The target is the glutamine ABC transporter ATP-binding protein from Burkholderiaceae.

Target sequence: MLISLTAYGADLARRDGQAALARIAAAAGADGVEYRGELQRGHRDEVSEQRAVAEQHGLSVVWSSPEGLWSETGSLDAAALDRAFTTALAIGASRVKMSLGGYREGIELEGLLPWLEHEGIELVVENDQTASAGTAPPLRDFFARATAFGKTVPMTFDMGNWHWTGEDPLDAAQVFASQVGYVHCKGVLRTPAKWIAVPLDQSAAPWRSVLRRLPADVARALEFPLQGEDLVQVTRNHVELLRSVEIPA

Starting binder: MFEDVEFKKMTADEVLEFLEKLLEDPDSEFEKEDIENFMEQIKKHKFDEFDFENSWLFSYLKRRALR

A model of the two together, with the target as the first chain:
């Protein structure tokens, strides 16, 4: 069970830093953390501190890059991949999480191969809230083409993001289950104007029914607002809720 | 998706009756706990009429159940 550290909010991450938030996750009984590139403060020792905290507490690490695999013009963003994998190595991450970005159906995947063959760090691909990187057609095309290369690229299945792109999360779970290697657990509510992310116990979506369709033995991360006076206890309560979900053998 | 006039006219008791039938359906696509949680929120909040958040979830559950 991981905590995606955006769960504590940007204000707290900027004030205290993600290393301090990782300590909260560890005290709450999490098995790992997802460090967020968009929440870095940019000071000299930040990455080494983040690595040290994860090692001290036995936390697994996922590095989440805010950059997409393909640019808006449809070119592979090799520089973004280099930055993400360089940081992942330095922070002690076993996985890099990125979205497709400006992917187009039928794009040749050969240029991605050096990162797909990386020794020690696994690329995981997330459905985001955009049409090009969060709807079924481009994601189906990407994973099918990767399989045709003989590569099993794990999907990060974000159960909440489907609502932003108009996809049915139960249909998406059925379609993508064989690709999923990491699950982002996010509750959602629909307001008159927009979708908002909420804790799972406040969700309007059938998130247990989604999890039932996904692999039982893959990593799960909490990526919803964790707020309150006792963040350790709030985090522990939601970790226990998600652990209580029975998944059939 | 919110613009289903049908949901704006349903009472909480009418919604609960449908959900109870769905909860007992052995062929349901939904985990019972998802349905039970939604029923508990309706009962707990004592809605006179269905609100926007609940109308989306009910519409979704109903559409899937009738597929």
């Amino acid at each position: 069970m991981l905590i995606s550290l955006t769960a504590y909010g940007a204000d707290l991450a900027r004030r205290d830093g993600q290393a301090a938030l990782a300590r909260i996750a560890a005290a709450a009984g999490a098995d790992g953390v997802e460090y967020r590139g968009e929440l870095q403060r940019g000071h000299r020792d930040e990455v080494s501190e983040q690595r040290a905290v994860a090692e001290q507490h036995g936390l697994s690490v996922v590095w989440s890059s805010p950059e997409g695999l393909w640019s808006e013009t449809g070119s592979l963003d090799a520089a973004a991949l280099d930055r993400a994998f360089t940081t992942a190595l330095a922070i002690g991450a076993s996985r890099v999480k990125m979205s497709l970005g400006g992917y187009r159906e039928g794009i040749e995947l050969e240029g991605l191969l050096p990162w797909l063959e990386h020794e020690g760090i696994e690329l995981v691909v997330e459905n985001d809230q955009t049409a090009s990187a969060g709807t079924a057609p481009p994601l189906r095309d990407f994973f099918a083409r990767a399989t045709a290369f003989g590569k099993t690229v794990p999907m990060t299945f974000d159960m909440g993001n489907w609502h932003w792109t108009g996809e049915d999360p139960l249909d998406a779970a059925q379609v993508f289950a064989s690709q999923v290697g990491y699950v982002h657990c996010k509750g959602v509510l629909r307001t008159p104007a927009k979708w908002i992310a909420v804790p799972l116990d406040q969700s309007a979506a059938p998130w247990r029914s989604v999890l039932r369709r996904l692999p039982a033995d893959v990593a799960r991360a909490l990526e919803f607002p964790l707020q309150g006076e006792d963040l350790v206890q709030v985090t522990r309560n939601h970790v226990e809720l998600l652990r209580s979900v029975e998944i059939p053998a | 998706m919110f613009e289903d006039v049908e949901f704006k006219k349903m009472t909480a008791d009418e919604v609960l009756e449908f959900l109870e039938k769905l909860l007992e359906d052995p062929d349901s696509e939904f985990e019972k706990e998802d349905i039970e949680n939604f029923m508990e929120q309706i009962k707990k909040h004592k809605f006179d009429e269905f609100d926007f958040e609940n109308s989306w979830l009910f519409s979704y559950l109903k559409r899937r159940a009738l597929r």

Every structure and every change in binding described here is computed, not measured.

## Variant 1

Can F2Y+F30Q+R64Q be expected to benefit engagement of the target? No, it is highly detrimental relative to the parent, here the starting binder, and yields no reliable pose. The binder's loop residue Phe30 normally packs against the target's Leu170 and Pro206, while Arg64 in helix 3 forms salt bridges with Asp168 and Asp171. Glutamine is a polar substitute for the first and a neutral one for the second, so either loss could matter. Phe2 only grazes the target.

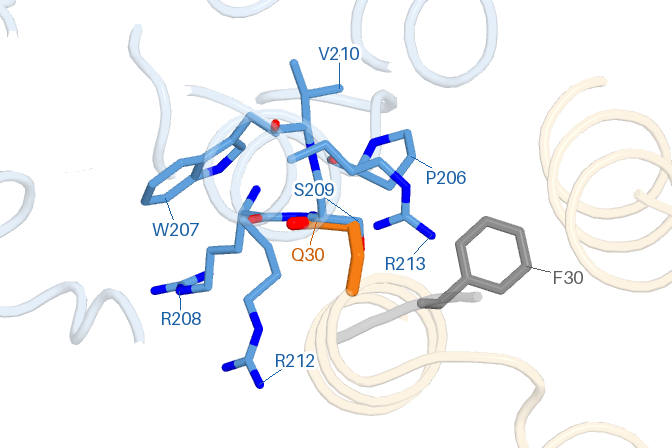
F30Q laid onto the parent's pose near the target's Pro206 and Ser209, with the old side chain gray, the new one orange and target residues blue. These views use one predicted model apiece and draw its polar contacts as dashes; the text goes by what most predictions agree on, which may be fewer bonds.

## Variant 2

Does E31K+E53I leave predicted binding intact? No, it impairs it severely, and no dependable pose emerges. The parent's Glu31 pairs with the target's Arg212 and lies against Arg208, so lysine probably meets repulsion there. Its loop residue Glu53, which touches Leu189, may also contribute.

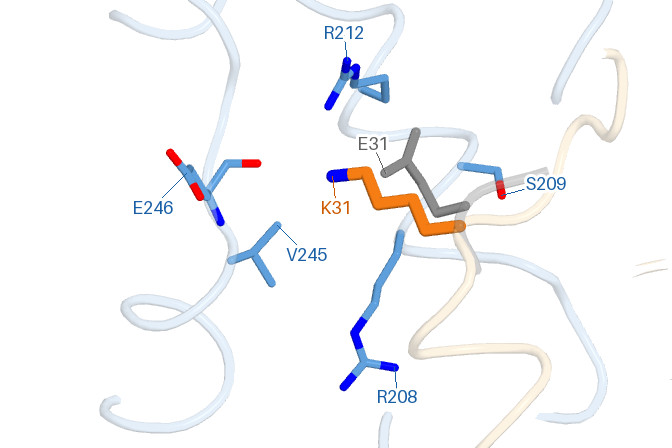
E31K laid onto the parent's pose beside the target's Arg208, Ser209 and Arg212.

## Variant 3

How does N37Q+E49L rate as a modification to predicted binding? Beneficial, most likely, and it becomes the parent. In helix 2, Asn37 scarcely reaches the target. Gln37, one carbon longer, hydrogen-bonds to the target's Arg208 and the backbone of Leu200, Asp201 and Ser203. That reach plausibly explains the gain, although the accompanying replacement at 49, which makes no lasting contact, is not tested separately.

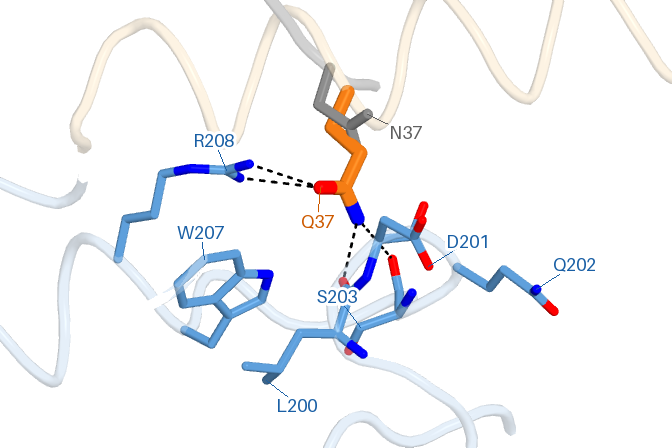
N37Q with the target's Leu200, Asp201, Ser203 and Arg208.

## Variant 4

Can F18I+E36R+F38T be regarded as helpful in the model? No, it is strongly detrimental. None of the original side chains, in helices 1 and 2, holds a steady contact, and Thr38 merely brushes the target's Ala204 and Ala205. Yet the binder shifts, and its Phe30 leaves Leu170 and Pro206. The damage appears indirect.

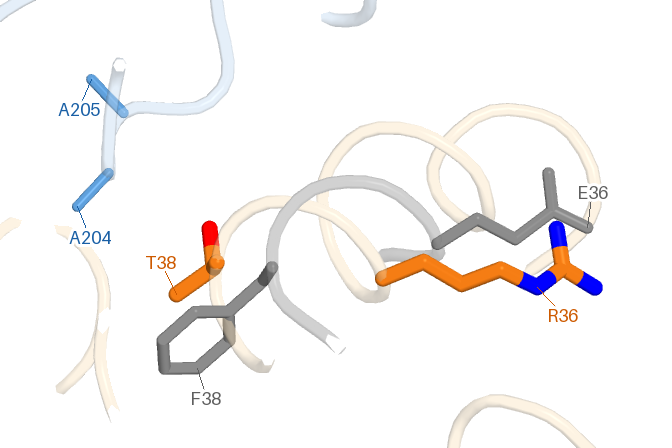
F38T and E36R, with the target's Ala204 and Ala205.

## Variant 5

Is modelled binding preserved by F38T+D48E+S59F? Yes, it is essentially untouched, and the parent stays. Ser59 in helix 3 has no lasting contact, whereas the larger Phe59 rests on the target's Glu167 and Asp168. Glu48 stays clear and Thr38 barely makes contact. The pose again shifts and the binder's Phe30 loses its packing, so gains and losses may cancel.

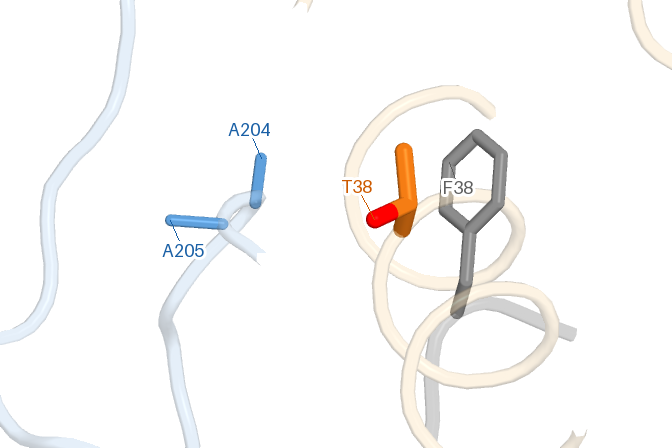
F38T beside the target's Ala204 and Ala205.

## Variant 6

How should F30L+F38T+D48E be rated for predicted binding? Harmful, most likely. In a shifted pose, Leu30 only skims the target's Ser209 and Arg212 instead of covering Leu170 and Pro206, and the binder's Glu31 loses its backbone hydrogen bond to Ser209. Thr38 and Glu48 offer little in return. All three variants with Thr38 so far have moved the binder.

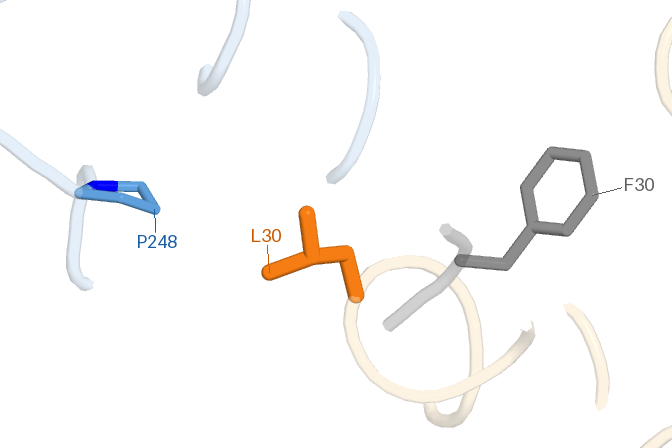
F30L, with the old binder laid onto the new pose and the target's Pro248 drawn.

## Variant 7

Should F2I+F30Y+L57A be expected to improve engagement? No, it is detrimental. Tyr30 keeps phenylalanine's contacts, and position 2 makes no steady ones. Ala57 in helix 3, however, gives up leucine's packing on the target's Ala204 and Ala205, and the binder's Tyr60 leaves Asp168 and Pro206 as the pose moves. Weaker support for this helix is a reasonable suspect.

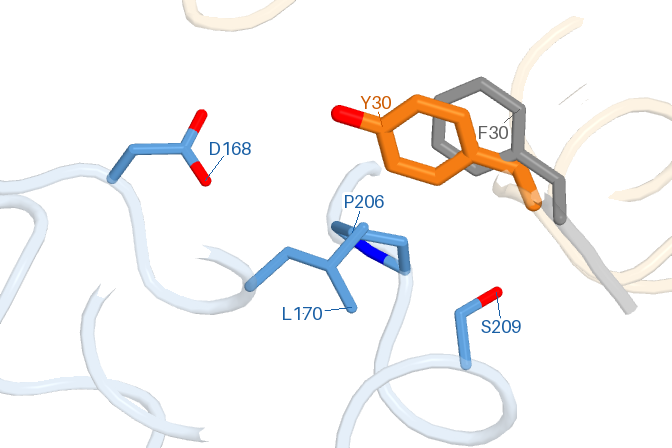
F30Y with the target's Leu170 and Pro206.

## Variant 8

Does F30L+D48E+S59F leave computed binding intact? Yes, and it improves it, giving a new parent. Phe59 spreads over the target's Gly166, Glu167 and Asp168, and Glu48 now reaches Arg190. Leu30 touches only lightly, but the adjusted pose brings the binder's Gln41 onto Gln202 and Ala204, and Trp56 onto Pro169, while Tyr60 releases Asp168.

This variant differs from variant 6 only in having Phe59 and keeping Phe38, and from variant 5 only in having Leu30 and keeping Phe38. The benefit seems to depend on the combination.

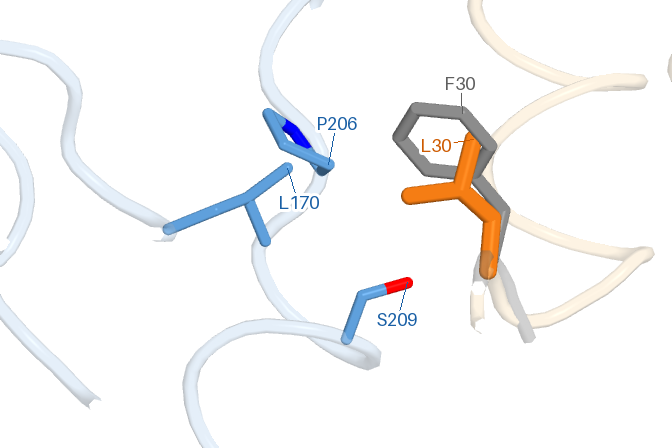
F30L near the target's Leu170, Pro206 and Ser209.

## Variant 9

How does D4N+K43R+F47N rate in the prediction? Harmful, most likely. Positions 4 and 43 stay off the target, but the loop residue Phe47 packs on the target's Pro192, a contact the small, polar Asn47 does not keep. The binder's Phe59 also loses Gly166 and Asp168. Reduced nonpolar packing may be the cost.

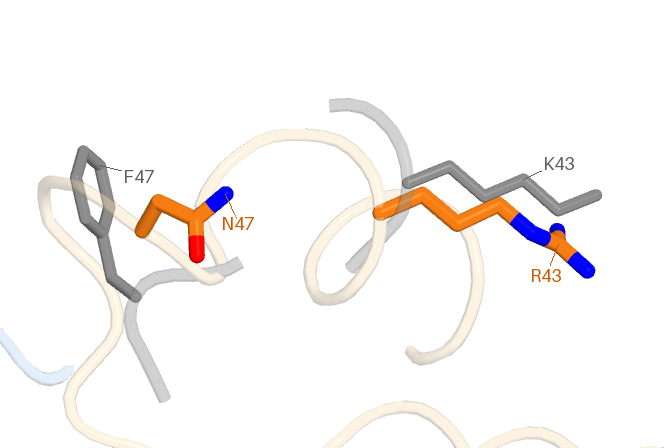
F47N and K43R, with the old binder laid onto the new pose and no target residue close enough to draw.

## Variant 10

Can E3K+F18I+F38T be regarded as beneficial for predicted engagement? Yes, it is beneficial, and all three replacements carry forward. Thr38 packs on the target's Ala204 just as Phe38 does in the parent, and positions 3 and 18 make no steady contact. Elsewhere, the binder's Phe50 gains Pro192 and Trp56 gains Ala205. The replaced residues' own contacts do not explain the improvement. Both F18I and F38T appear in variant 4, so their effect may depend on the surrounding sequence.

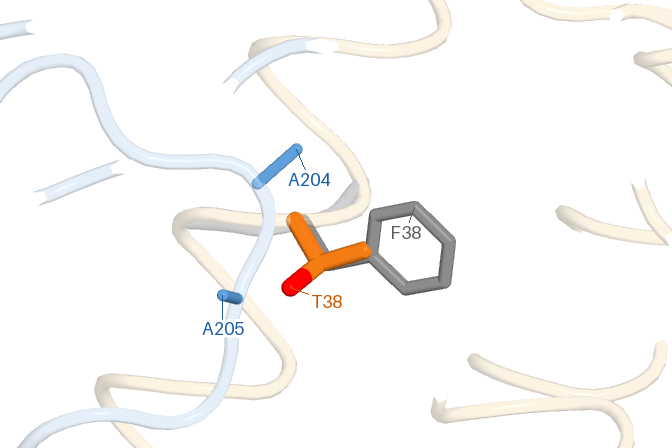
F38T next to the target's Ala204 and Ala205.

## Variant 11

Does predicted binding hold up under E29D+Q41Y? No, it is impaired. The loop's Asp29 trades a backbone hydrogen bond to the target's Arg213 for a salt bridge. In helix 2, Tyr41 keeps Leu189 and Ala204, loses Gln202 and hydrogen-bonds to the Arg190 backbone. These exchanges look reasonable and leave the decline without a clear cause.

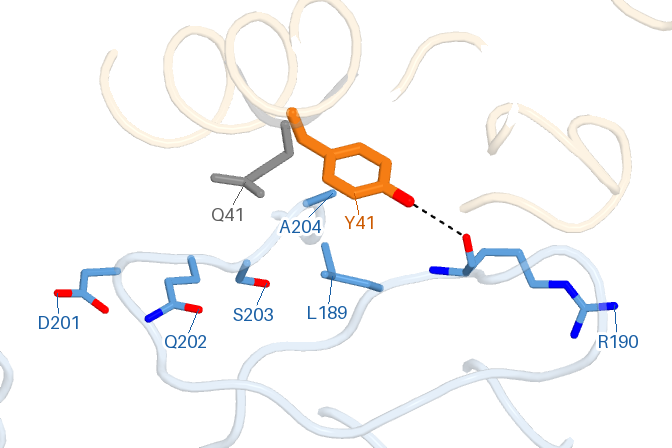
Q41Y among the target's Leu189, Arg190, Gln202 and Ala204.

## Variant 12

What rating does L30F+E31S+Q37E earn for modelled binding? Very harmful, most likely, with no trustworthy pose. Phenylalanine at 30 is compatible with earlier parents, so suspicion falls on the other two. Ser31 lacks the charge to pair with the target's Arg212. Glu37 cannot donate hydrogen bonds to backbone carbonyls as glutamine can, and would sit near the target's acidic Asp201.

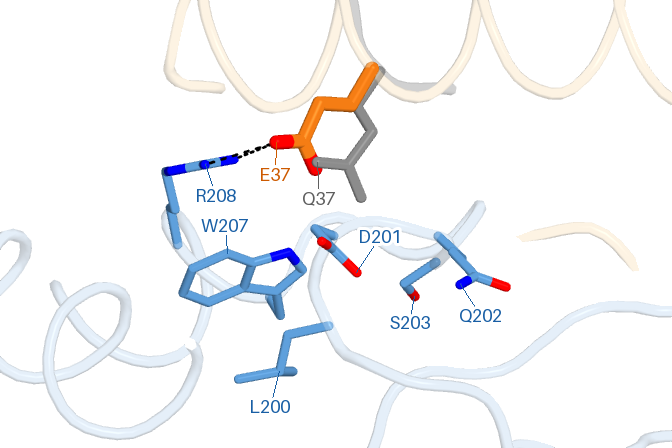
Q37E with the target's Leu200, Asp201, Ser203 and Arg208.

## Variant 13

Can E31A+E33Y+D51L be expected to aid engagement? No, it is strongly detrimental. The binder loses three salt bridges to the target: Glu31 with Arg212, Glu33 of helix 2 with Arg208, and the loop's Asp51 with Arg190. Tyr33 still packs on Arg208, but Ala31 hardly touches and Leu51 loses contact. These arginines appear to need acidic partners.

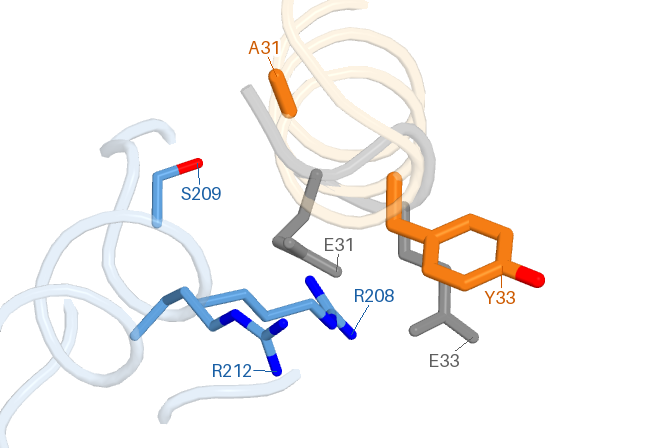
E31A and E33Y facing the target's Arg208, Ser209 and Arg212.

## Variant 14

Does L30W+Q37T+D51Y leave computed binding intact? No, it impairs it greatly. Trp30 adds packing on the target's Pro206, but Thr37 appears too short for glutamine's hydrogen bonds, and Tyr51 abandons the Arg190 salt bridge. Extra bulk at 30 does not rescue the combination.

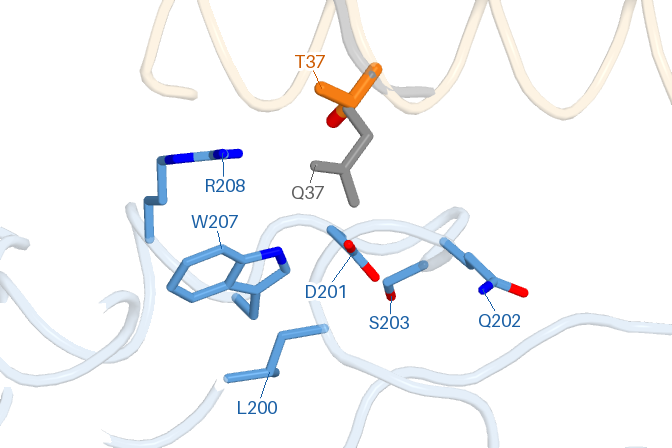
Q37T near the target's Asp201, Ser203 and Arg208.

## Variant 15

How does H45W+D51N+R63L rate for predicted binding? Very harmful, most likely. Trp45 in helix 2 keeps histidine's contact with the target's Leu189. Asn51 still touches Arg190, and Leu63 in helix 3 still touches Asp171, but the salt bridges from 51 to Arg190 and from 63 to Asp168 and Asp171 vanish. Since their packing largely survives, charge is the likely missing ingredient.

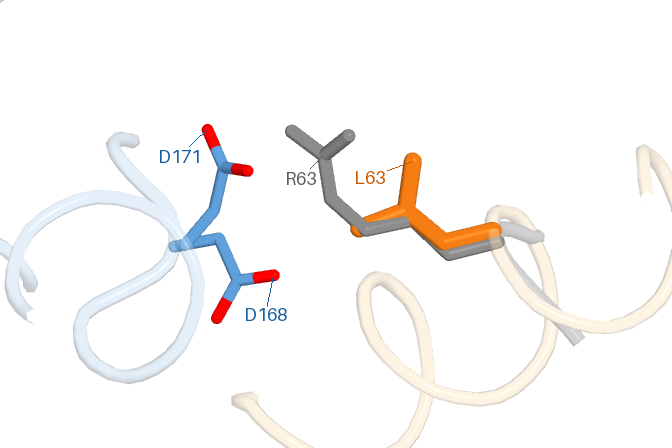
R63L opposite the target's Asp168 and Asp171.

## Variant 16

Can E33K+F50H+F59Y be counted as beneficial in the model? No, it is highly detrimental. Lys33 puts a positive charge against the target's Arg208 where there was a salt bridge, and the binder's Glu29, Leu30 and Glu31 each lose a contact. His50 retains Pro192, while Tyr59 trades some packing for a hydrogen bond to the Gly166 backbone. The charge reversal is the likeliest cause, though it is not isolated.

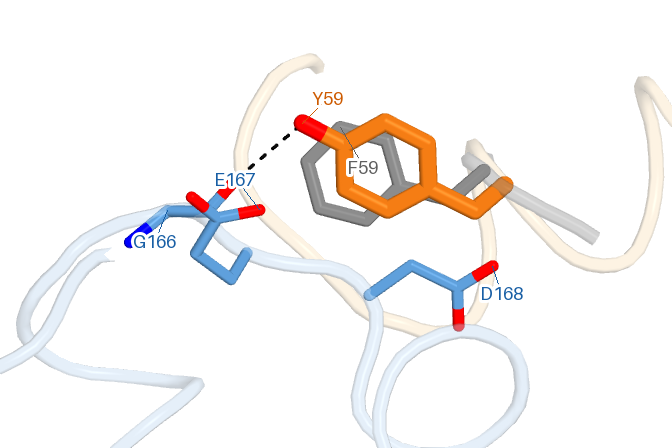
F59Y with the target's Gly166, Glu167 and Asp168.

## Variant 17

Does E31I+D34F+Q37L leave predicted binding intact? No, it impairs it severely, leaving no credible pose. The parent's Asp34, in helix 2, forms a salt bridge with the target's Arg208 and hydrogen bonds to Ser209 and the backbone of both. Nonpolar side chains can reproduce neither these bonds nor those made by the side chains of Glu31 and Gln37.

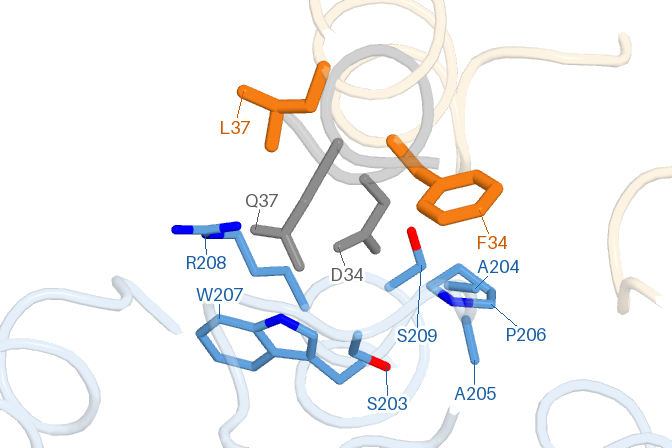
D34F and Q37L beside the target's stretch from Ser203 to Ser209.

## What the predictions favor

The best design is variant 10, predicted to bind far better than the start, with a confidently modelled interface. It carries E3K+F18I+F30L+N37Q+F38T+D48E+E49L+S59F.

Final binder: MFKDVEFKKMTADEVLEILEKLLEDPDSELEKEDIEQTMEQIKKHKFELFDFENSWLFFYLKRRALR

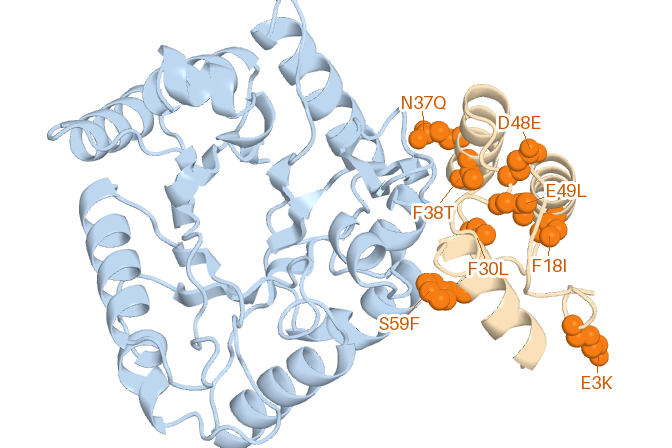
The final complex, with the target pale blue, the binder pale orange and side chains that differ from the start as orange spheres.

The predictions favor matched charges, though all the evidence comes from combined replacements. The binder's Glu31, Glu33 and Asp34 meet the target's Arg208 and Arg212, Asp51 meets Arg190, and Arg63 meets Asp168 and Asp171. At binder position 37 they favor glutamine, long enough to hydrogen-bond to the target's backbone from Leu200 to Ser203.

Around these polar contacts they favor nonpolar packing: the binder's Leu30 on Leu170, Phe47 on Leu189, Phe50 on Pro192, Phe59 across Gly166 to Asp168, and Trp56 against His163, Pro169, Leu170, Ala205 and Pro206. Thr38 and Gln41 complete the contact around the target's Ala204.

They disfavor variants that put lysine at 31 or 33, neutralize the salt bridges, make 37 short, acidic or nonpolar, or trade the ring at 47 for a small polar group. A replacement that suits one parent, such as Thr38, may not suit another.